Edits to a minibinder for a MerR family regulator

The starting design is a helical minibinder of 70 residues, and the prediction cannot say with confidence how it sits on its target. That target is a DNA-binding transcriptional regulator of the MerR family from Actinomycetes, and the sequence shown may be just one domain of it.

Starting design: SMEALKREAFRVQLEGYIAFRKAPDQERASELFRELYQNFMAASTAGEEEFRRLLARMQELAREIMRLAQ

Target: MQMLIGELAEYVGTSPRSLRHYEQQGLLSPERGANGYRVYDETDVIRAVNVKELFDAGLTSADVRQYLVAGCLDQPLMAAPRCSAELETVRQRLASVDELIGRLERTRERLVERSRGLEDELDVG

Computed backbone of the complex, before any changes:
């Protein structure tokens, strides 16, 4: 089974632009056909479906590369046994998201304080 | 041939996986795909007669998942 980029995008539920981005990030490595366009085999299709699913779950390209390096992308992600690298990767991403939330909360607090100060100075109720 | 049977099994599990992702009823579709993939894995160590039985079940499950994905 071989697919062109348009067929694969339709199957995966994404765009050809996204598939090219996956390739640019090193997450797919399709062969080139005799006329130079990308050809995706069965393994490429499984990987593309997995990559899309992981991005939809909020993982970054770096996180998805950890899946790739660990050999986790060549079978359906829900297959048993689960890939052992998944838990650590998701935990790392959660820690990063928690840190970002903390920074945003501190920014929000500073803006609330500034807003109150401006209300007092401008005598606005 | 066994080679042809193995190619068909791969095609069927791939189509099932893609259809599963598109199905509105994810809970039901995931149950069906999990069984489909278990049969696919079991087939890897099966003799020809058992392989054909497992493949037939996979094909039934894939058709059901595809119906859910419509």
């Amino acid at each position: 089974m071989q697919m062109l980029i348009g067929e694969l995008a339709e199957y995966v539920g994404t765009s050809p632009r996204s598939l090219r981005h996956y390739e640019q990030q090193g997450l797919l490595s399709p062969e080139r056909g005799a006329n130079g366009y990308r050809v995706y085999d069965e393994t490429d299709v499984i990987r593309a479906v997995n990559v899309k699913e992981l991005f939809d779950a909020g993982l970054t390209s770096a996180d998805v590369r950890q899946y790739l390096v660990a050999g986790c992308l060549d079978q359906p992600l829900m297959a048993a046994p689960r890939c052992s690298a998944e838990l650590e990767t998701v935990r790392q991403r959660l820690a990063s998201v928690d840190e970002l939330i903390g920074r945003l909360e501190r920014t929000r607090e500073r803006l609330v304080e500034r807003s109150r100060g401006l209300e007092d100075e401008l005598d606005v109720g | 041939s066994m080679e042809a049977l193995k190619r068909e099994a791969f095609r069927v599990q791939l189509e099932g996986y893609i259809a599963f992702r598109k199905a509105p009823d994810q809970e039901r579709a995931s149950e069906l795909f999990r069984e489909l993939y278990q049969n696919f894995m079991a087939a890897s160590t099966a003799g020809e007669e058992e392989f054909r039985r497992l493949l037939a079940r996979m094909q039934e499950l894939a058709r059901e998942i595809m119906r859910l994905a419509q």

Every structure here is computed, and every effect comes from comparing predicted interfaces, with nothing measured. Each mutant is made from the best design so far and judged against it, beginning with the starting design. All edits are in the binder.

1. Tyr17, in the binder's first helix, has no contacts that can be reliably assigned. Is complex formation predicted to be favoured or disfavoured by Tyr17→Val? Disfavoured. The mutant's placement is also uncertain, so contacts cannot explain the result. Valine gives up the aromatic ring and the hydroxyl, and either loss might matter.

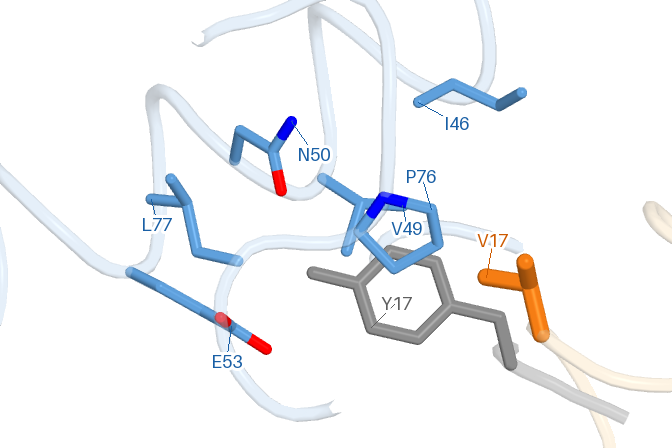
Tyr17→Val near target Val49, Asn50, Pro76 and Leu77, with the old side chain in gray, the new one in orange and the target's residues in blue. Each close-up shows one of several predicted models, with close polar atoms joined by dashes; the description keeps to bonds found in a majority of the models.

2. Arg21 lies one turn beyond Tyr17 and likewise has no clear partner. Would a mutant with both Tyr17→Lys and Arg21→Lys be expected to bind better or worse than the starting design? Worse. No dependable binding mode emerges. One edit trades a ring for a flexible, charged chain while the other keeps a positive charge, and their effects cannot be separated.

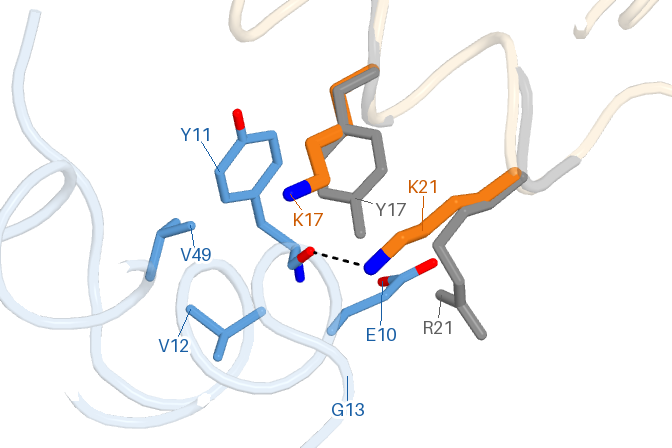
Tyr17→Lys and Arg21→Lys near target Glu10, Tyr11, Val12 and Val49, with the old binder laid onto the new pose.

3. Leu14 in the first helix and Phe33 in the second are hydrophobic residues whose contacts are unresolved. Which word describes the predicted binding consequence of Leu14→Asp with Phe33→Ile? Decline. The complex remains ill defined. Aspartate adds charge and is a poor helix former, while isoleucine removes a ring, so either edit could be responsible.

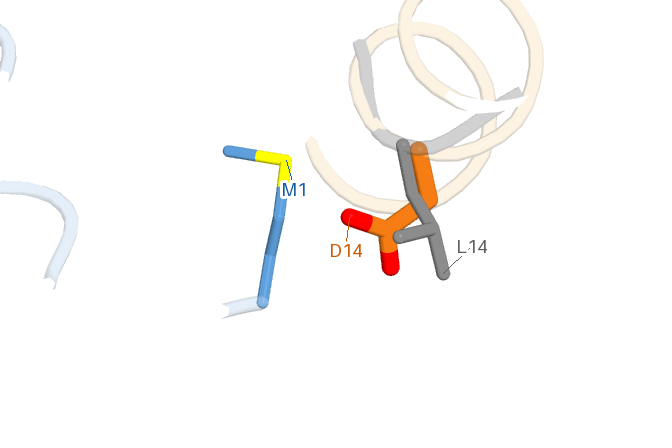
Leu14→Asp near target Met1, with the old binder superimposed on the new pose.

4. Suppose Leu14→Glu is introduced alone, at that same unresolved position. What happens to binding? It is predicted to decrease, and the mutant has no trustworthy placement. Glutamate suits helices much better than aspartate does, which suggests that added charge or lost hydrophobic surface is a cost in itself.

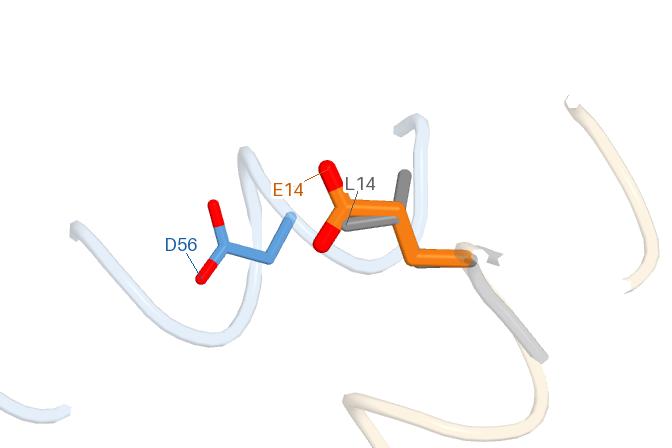
Leu14→Glu near target Asp56, with the old binder laid onto the new pose.

5. Does a positive charge there, through Leu14→Lys, confer improved recognition of the target? No, predicted recognition worsens. There are still no firm contacts to inspect. Since charges of both signs fare poorly, a reasonable inference is that binder position 14 prefers a nonpolar side chain.

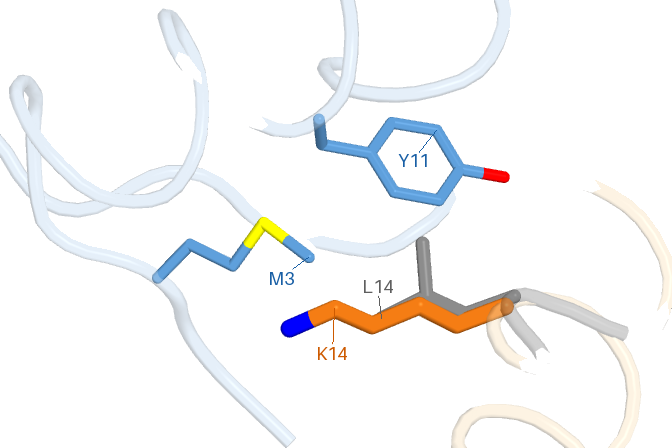
Leu14→Lys near target Met3 and Tyr11, with the old binder overlaid on the new pose.

6. Ile18 sits a turn from Leu14 on the same face of the helix, with no established partners. Is complex formation favoured or disfavoured by Ile18→Phe? Disfavoured, according to the prediction. Phenylalanine is hydrophobic too but larger and flatter, so shape may count here, although the modelled complex is too uncertain to show it.

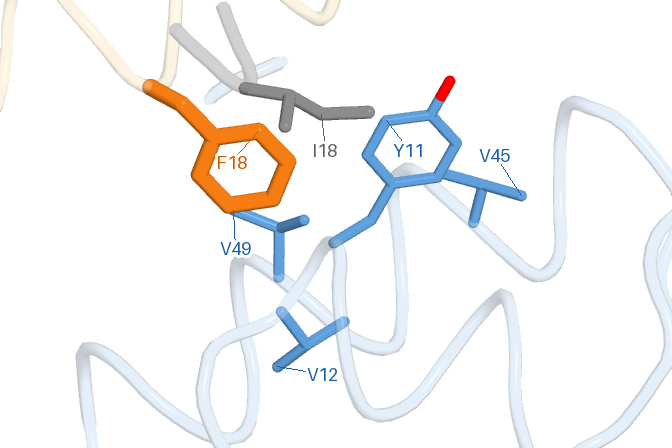
Ile18→Phe among target Tyr11, Val12, Val45 and Val49.

7. What Gln13 touches from its place in the first helix is unclear. Would the Gln13→Asn mutant be predicted to bind better or worse than the starting design? Worse. The structure offers no reliable explanation. Asparagine keeps the amide on a shorter chain and is less comfortable in a helix, so reach or helix stability may suffer.

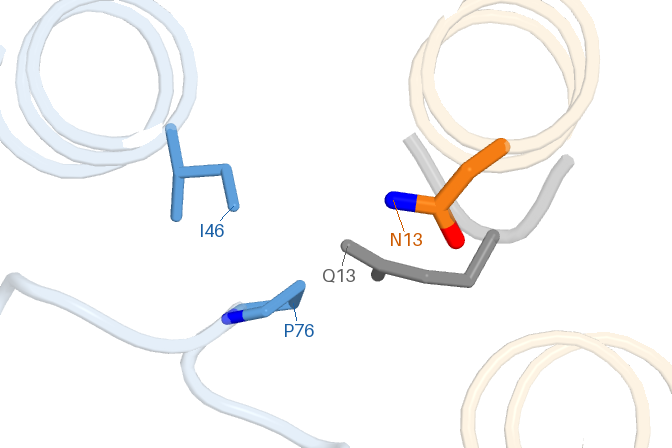
Gln13→Asn with target Ile46 and Pro76.

8. Returning to Tyr17, whose partners remain undefined, what is the computed binding consequence of Tyr17→Leu? Decline. This mutant also lacks a convincing position on the target. Leucine is hydrophobic and forms helices readily, so this result and the one for valine hint that tyrosine supplies something more specific, perhaps its ring shape or hydroxyl.

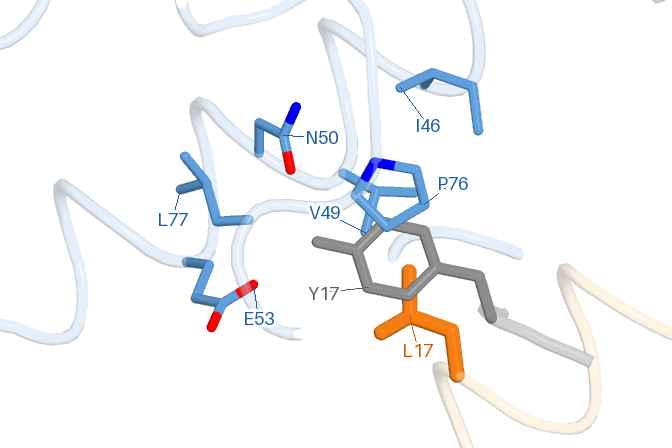
Tyr17→Leu near target Val49, Asn50, Pro76 and Leu77.

9. Glu15 and Phe20 both belong to the first helix, and neither has a dependable contact. If Glu15→Asp and Phe20→Asp go in together, what happens to binding? Predicted binding decreases. The docking stays uncertain. Two aspartates might weaken the helix, or the loss of a hydrophobic ring might matter, but neither edit can be singled out.

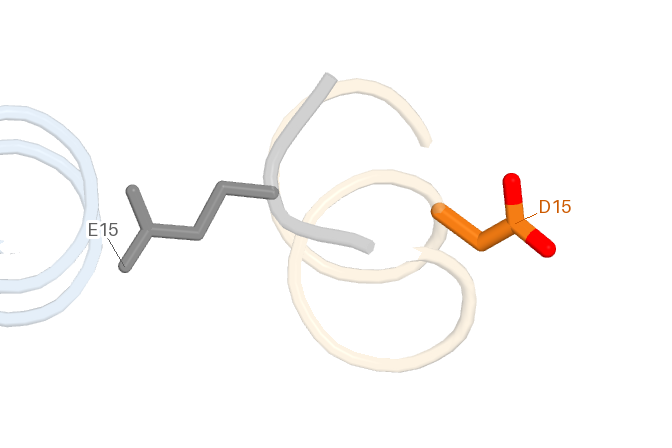
Glu15→Asp, with the old binder laid onto the new pose and no target residue close enough to draw.

10. Does Ile18→Arg, at a first-helix position whose contacts are still unknown, improve recognition of the target? No, modelled recognition worsens, and the starting design remains the best design so far. The mutant cannot be placed with confidence. As with phenylalanine, the new side chain may be a poor substitute for isoleucine's compact, branched shape, and this one brings a charge as well.

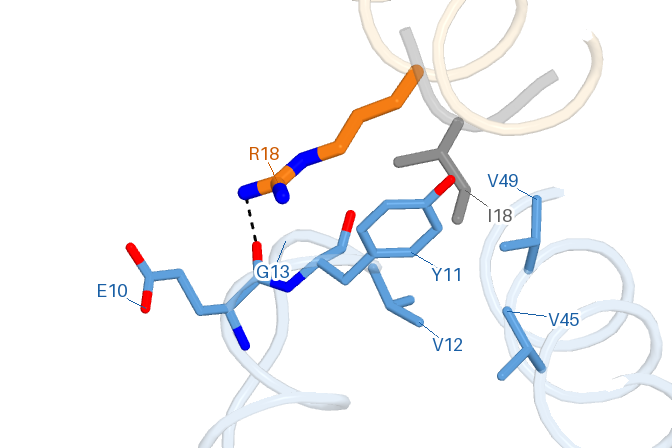
Ile18→Arg near target Glu10, Tyr11, Val12, Val45 and Val49.

11. Arg21, late in the first helix, has no assignable partner in the starting design. Is complex formation favoured or disfavoured by Arg21→Leu? Strongly favoured in the prediction, and the edit is carried forward. The binder now takes up a well-defined position, with Leu21 resting against Glu53 in a target helix. Arginine might seem the natural partner for glutamate, but glutamate also has a nonpolar stem, and a compact hydrophobic side chain probably fits there better than a long, charged one.

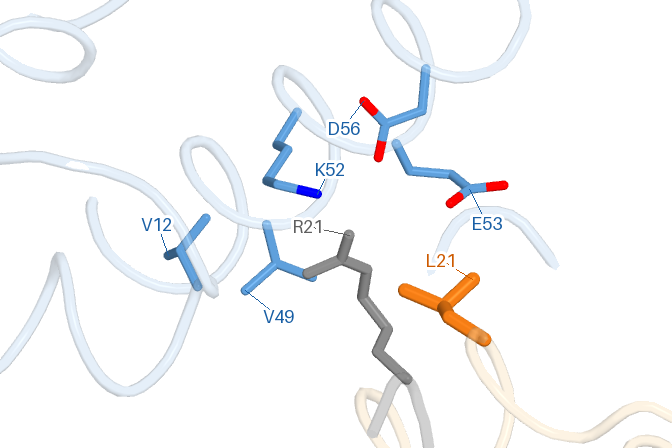
Arg21→Leu near target Val49, Lys52, Glu53 and Asp56.

12. In the new best design so far, Phe10 of the first helix nestles among target Met1, Glu42, Val45 and Ile46. Would the Phe10→Arg mutant bind better or worse? It is predicted to bind far worse. The defined binding mode is lost. The ring probably anchors the helix on this largely hydrophobic patch, and any attraction between arginine and target Glu42 seems unable to replace that packing.

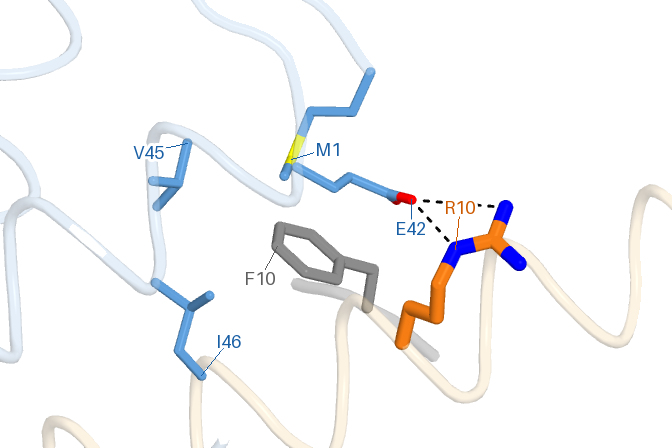
Phe10→Arg among target Met1, Glu42, Val45 and Ile46.

13. Phe40, in the second helix, makes no consistent contact with the target. What is the predicted effect of Phe40→Tyr on binding? Negligible. Tyrosine only grazes target Glu42, which suggests that the added hydroxyl lies at the rim of the interface and has little to do. Phe40 is kept.

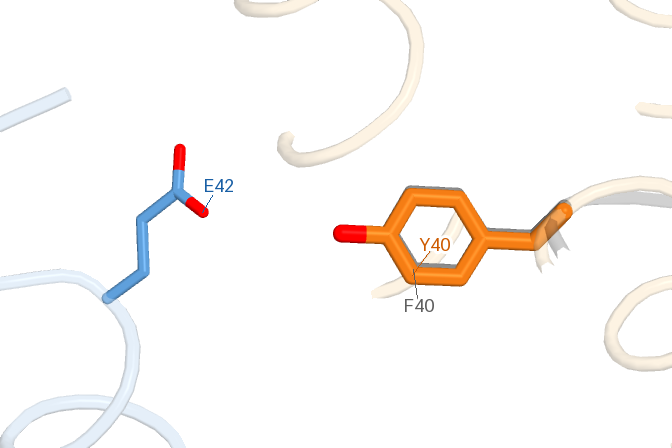
Phe40→Tyr beside target Glu42.

14. Binder Glu15 lies against target Tyr11 and hydrogen bonds to it, while binder Phe20 contacts Met78 in a target loop. What happens to binding if Glu15→Arg and Phe20→Ala are introduced together? Predicted binding increases greatly, and both edits are carried forward. Arg15 only brushes Tyr11, and Ala20 still meets Met78. Binder Tyr17 and Leu21 now also pack against Met78, and binder Arg34 hydrogen bonds to its backbone. Removing the bulky ring may let that loop settle closer, but neither edit is tried alone, so the credit belongs to the pair.

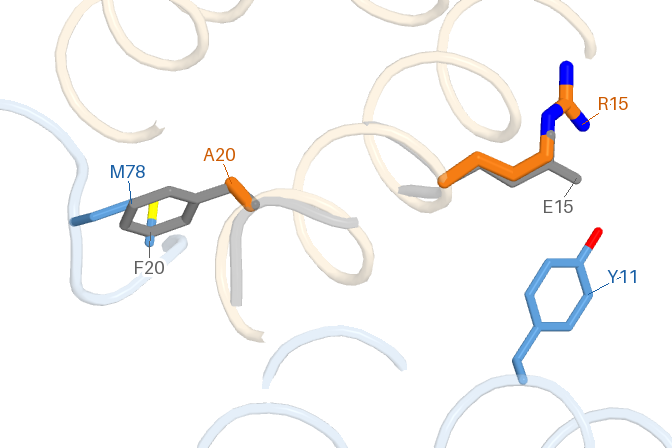
Glu15→Arg and Phe20→Ala with target Tyr11 and Met78.

15. Ser44, in the second helix, has no persistent partner on the target. Does Ser44→Lys confer improved recognition? Yes, predicted recognition improves, and this mutant becomes the best design so far. Lysine makes no lasting contact either, so the contacts do not explain the gain. Its greater tendency to form a helix, or a distant attraction to acidic target residues, might contribute.

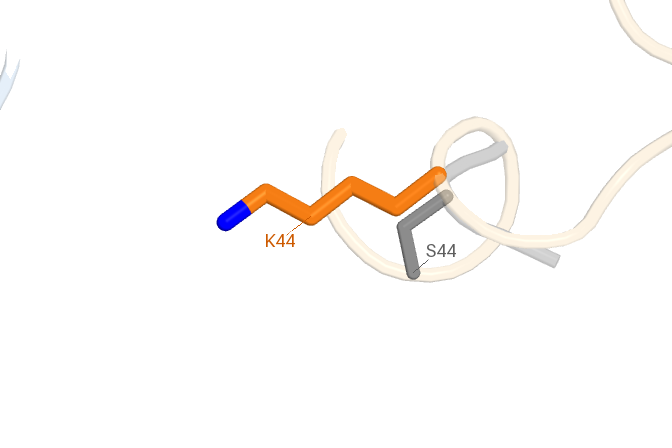
Ser44→Lys, with no target residue near enough to be drawn.

16. Binder Ile18 now sits against target Tyr11 and Val49. Is complex formation expected to be favoured or disfavoured by Ile18→Leu? Disfavoured, so isoleucine stays. Leucine keeps the contact with Val49 but loses Tyr11. Elsewhere, the salt bridge from binder Arg11 to target Glu7 disappears, as does the packing of binder Arg7 on target Met1 and of binder Arg34 on target Ala80. A new hydrogen bond from binder Gln26 to target Arg91 apparently does not compensate. Moving the side chain's branch point seems enough to disturb the fit well beyond this position.

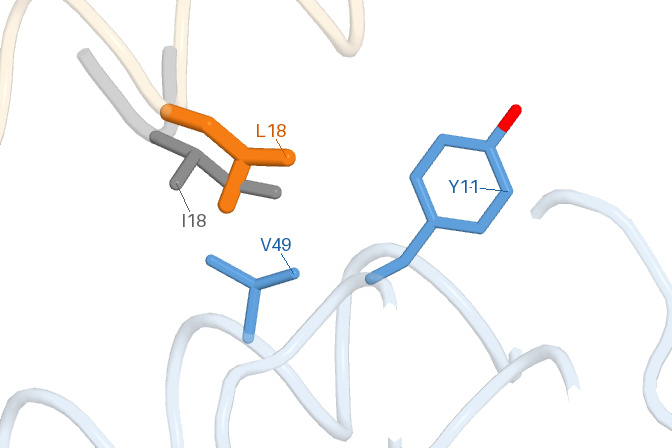
Ile18→Leu with target Tyr11 and Val49.

17. Binder Tyr17 is surrounded by target Val49, Asn50, Pro76 and Met78, and hydrogen bonds to Asn50 and the backbone of Leu77. Binder Arg34, in the second helix, hydrogen bonds to the backbone of target Met78, touches Ala80 and lies near the like charge of Arg82. Would a mutant with Tyr17→Trp and Arg34→Met bind better or worse than the best design so far? Far worse, in the prediction, and neither edit is kept. The binder can no longer be placed reliably. Tryptophan is bulkier than tyrosine and lacks its hydroxyl, while methionine removes a possible repulsion but cannot donate arginine's hydrogen bond. Either or both could loosen the hold on the loop.

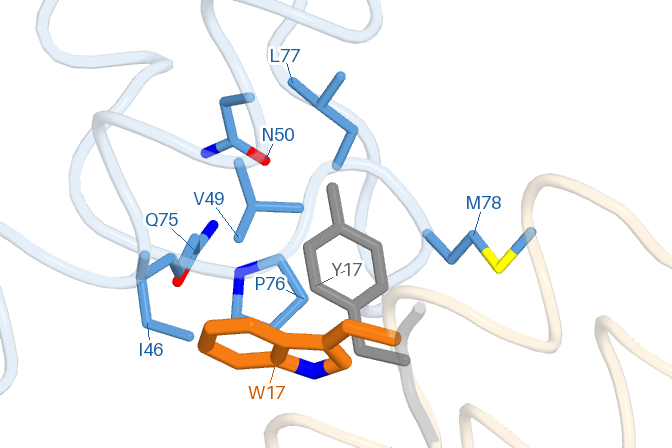
Tyr17→Trp near target Val49, Asn50, Pro76, Leu77 and Met78, with the mutant laid onto the earlier design's pose.

18. Arg7, early in the binder's first helix, leans on target Met1. Which word sums up the predicted binding consequence of Arg7→Asn? Decline, and a large one. Asparagine scarcely reaches Met1, and the binder shifts. Its Leu21 loses target Met78, and its Arg34 moves away from target Ala80 and Arg82. Arginine's long side chain may help set the angle of the helix on the target, though asparagine could also destabilise the helix itself.

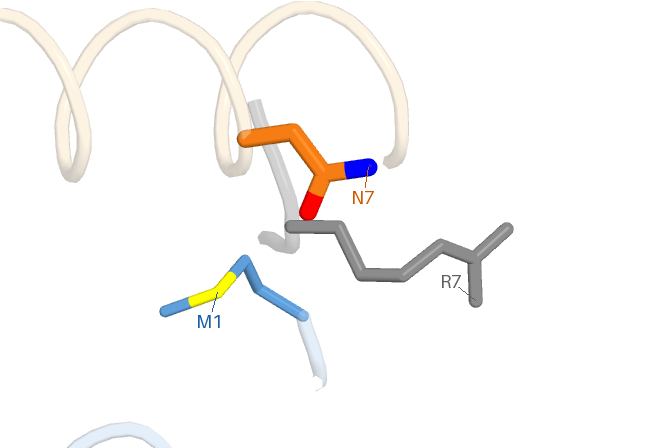
Arg7→Asn beside target Met1.

The best design overall is mutant 15, which carries Glu15→Arg, Phe20→Ala, Arg21→Leu and Ser44→Lys. It is predicted to bind far better than the starting design, and its interface is modelled with confidence.

Final design: SMEALKREAFRVQLRGYIAALKAPDQERASELFRELYQNFMAAKTAGEEEFRRLLARMQELAREIMRLAQ

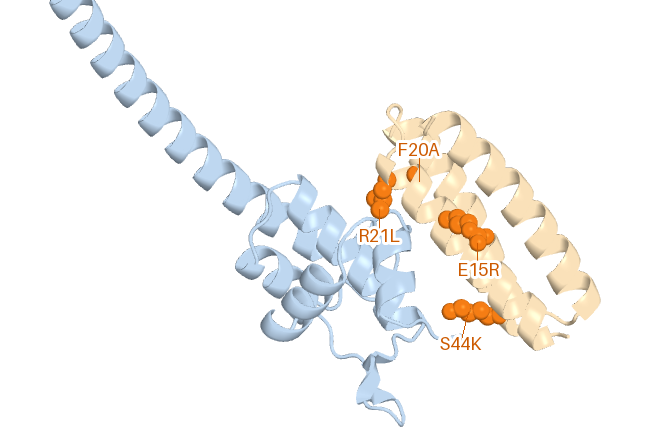
The whole final complex, with the target in pale blue, the binder in pale orange and the side chains that differ from the start as orange spheres.

What, then, does this target want from a binder? The predictions favour a first helix that lays a closely fitting hydrophobic face along target Tyr11, Val45, Ile46 and Val49. On the binder, that means an aromatic ring at position 10, a nonpolar residue such as leucine at 14 and isoleucine at 18, with leucine at 21 extending the face to target Glu53 and Met78. Tyrosine is preferred at binder position 17, where it links a target helix to the Pro76 to Met78 loop through both packing and hydrogen bonds.

Around that core, the modelled binder holds the loop with Phe33, Arg34 and Tyr37 from its second helix. Its Arg7 and Arg11 reach target Met1, and Arg11 also makes a salt bridge with target Glu7 and a hydrogen bond to target Tyr11. A small alanine at binder position 20 is favoured in combination with arginine at 15, lysine is favoured over serine at 44, and position 40 accepts phenylalanine or tyrosine.

The predictions argue against charge at binder positions 10, 14 and 18, arginine at 21, aliphatic replacements for Tyr17, and asparagine at 7 or 13. They also counsel care with edits that look conservative, since even leucine in place of Ile18 weakens predicted binding.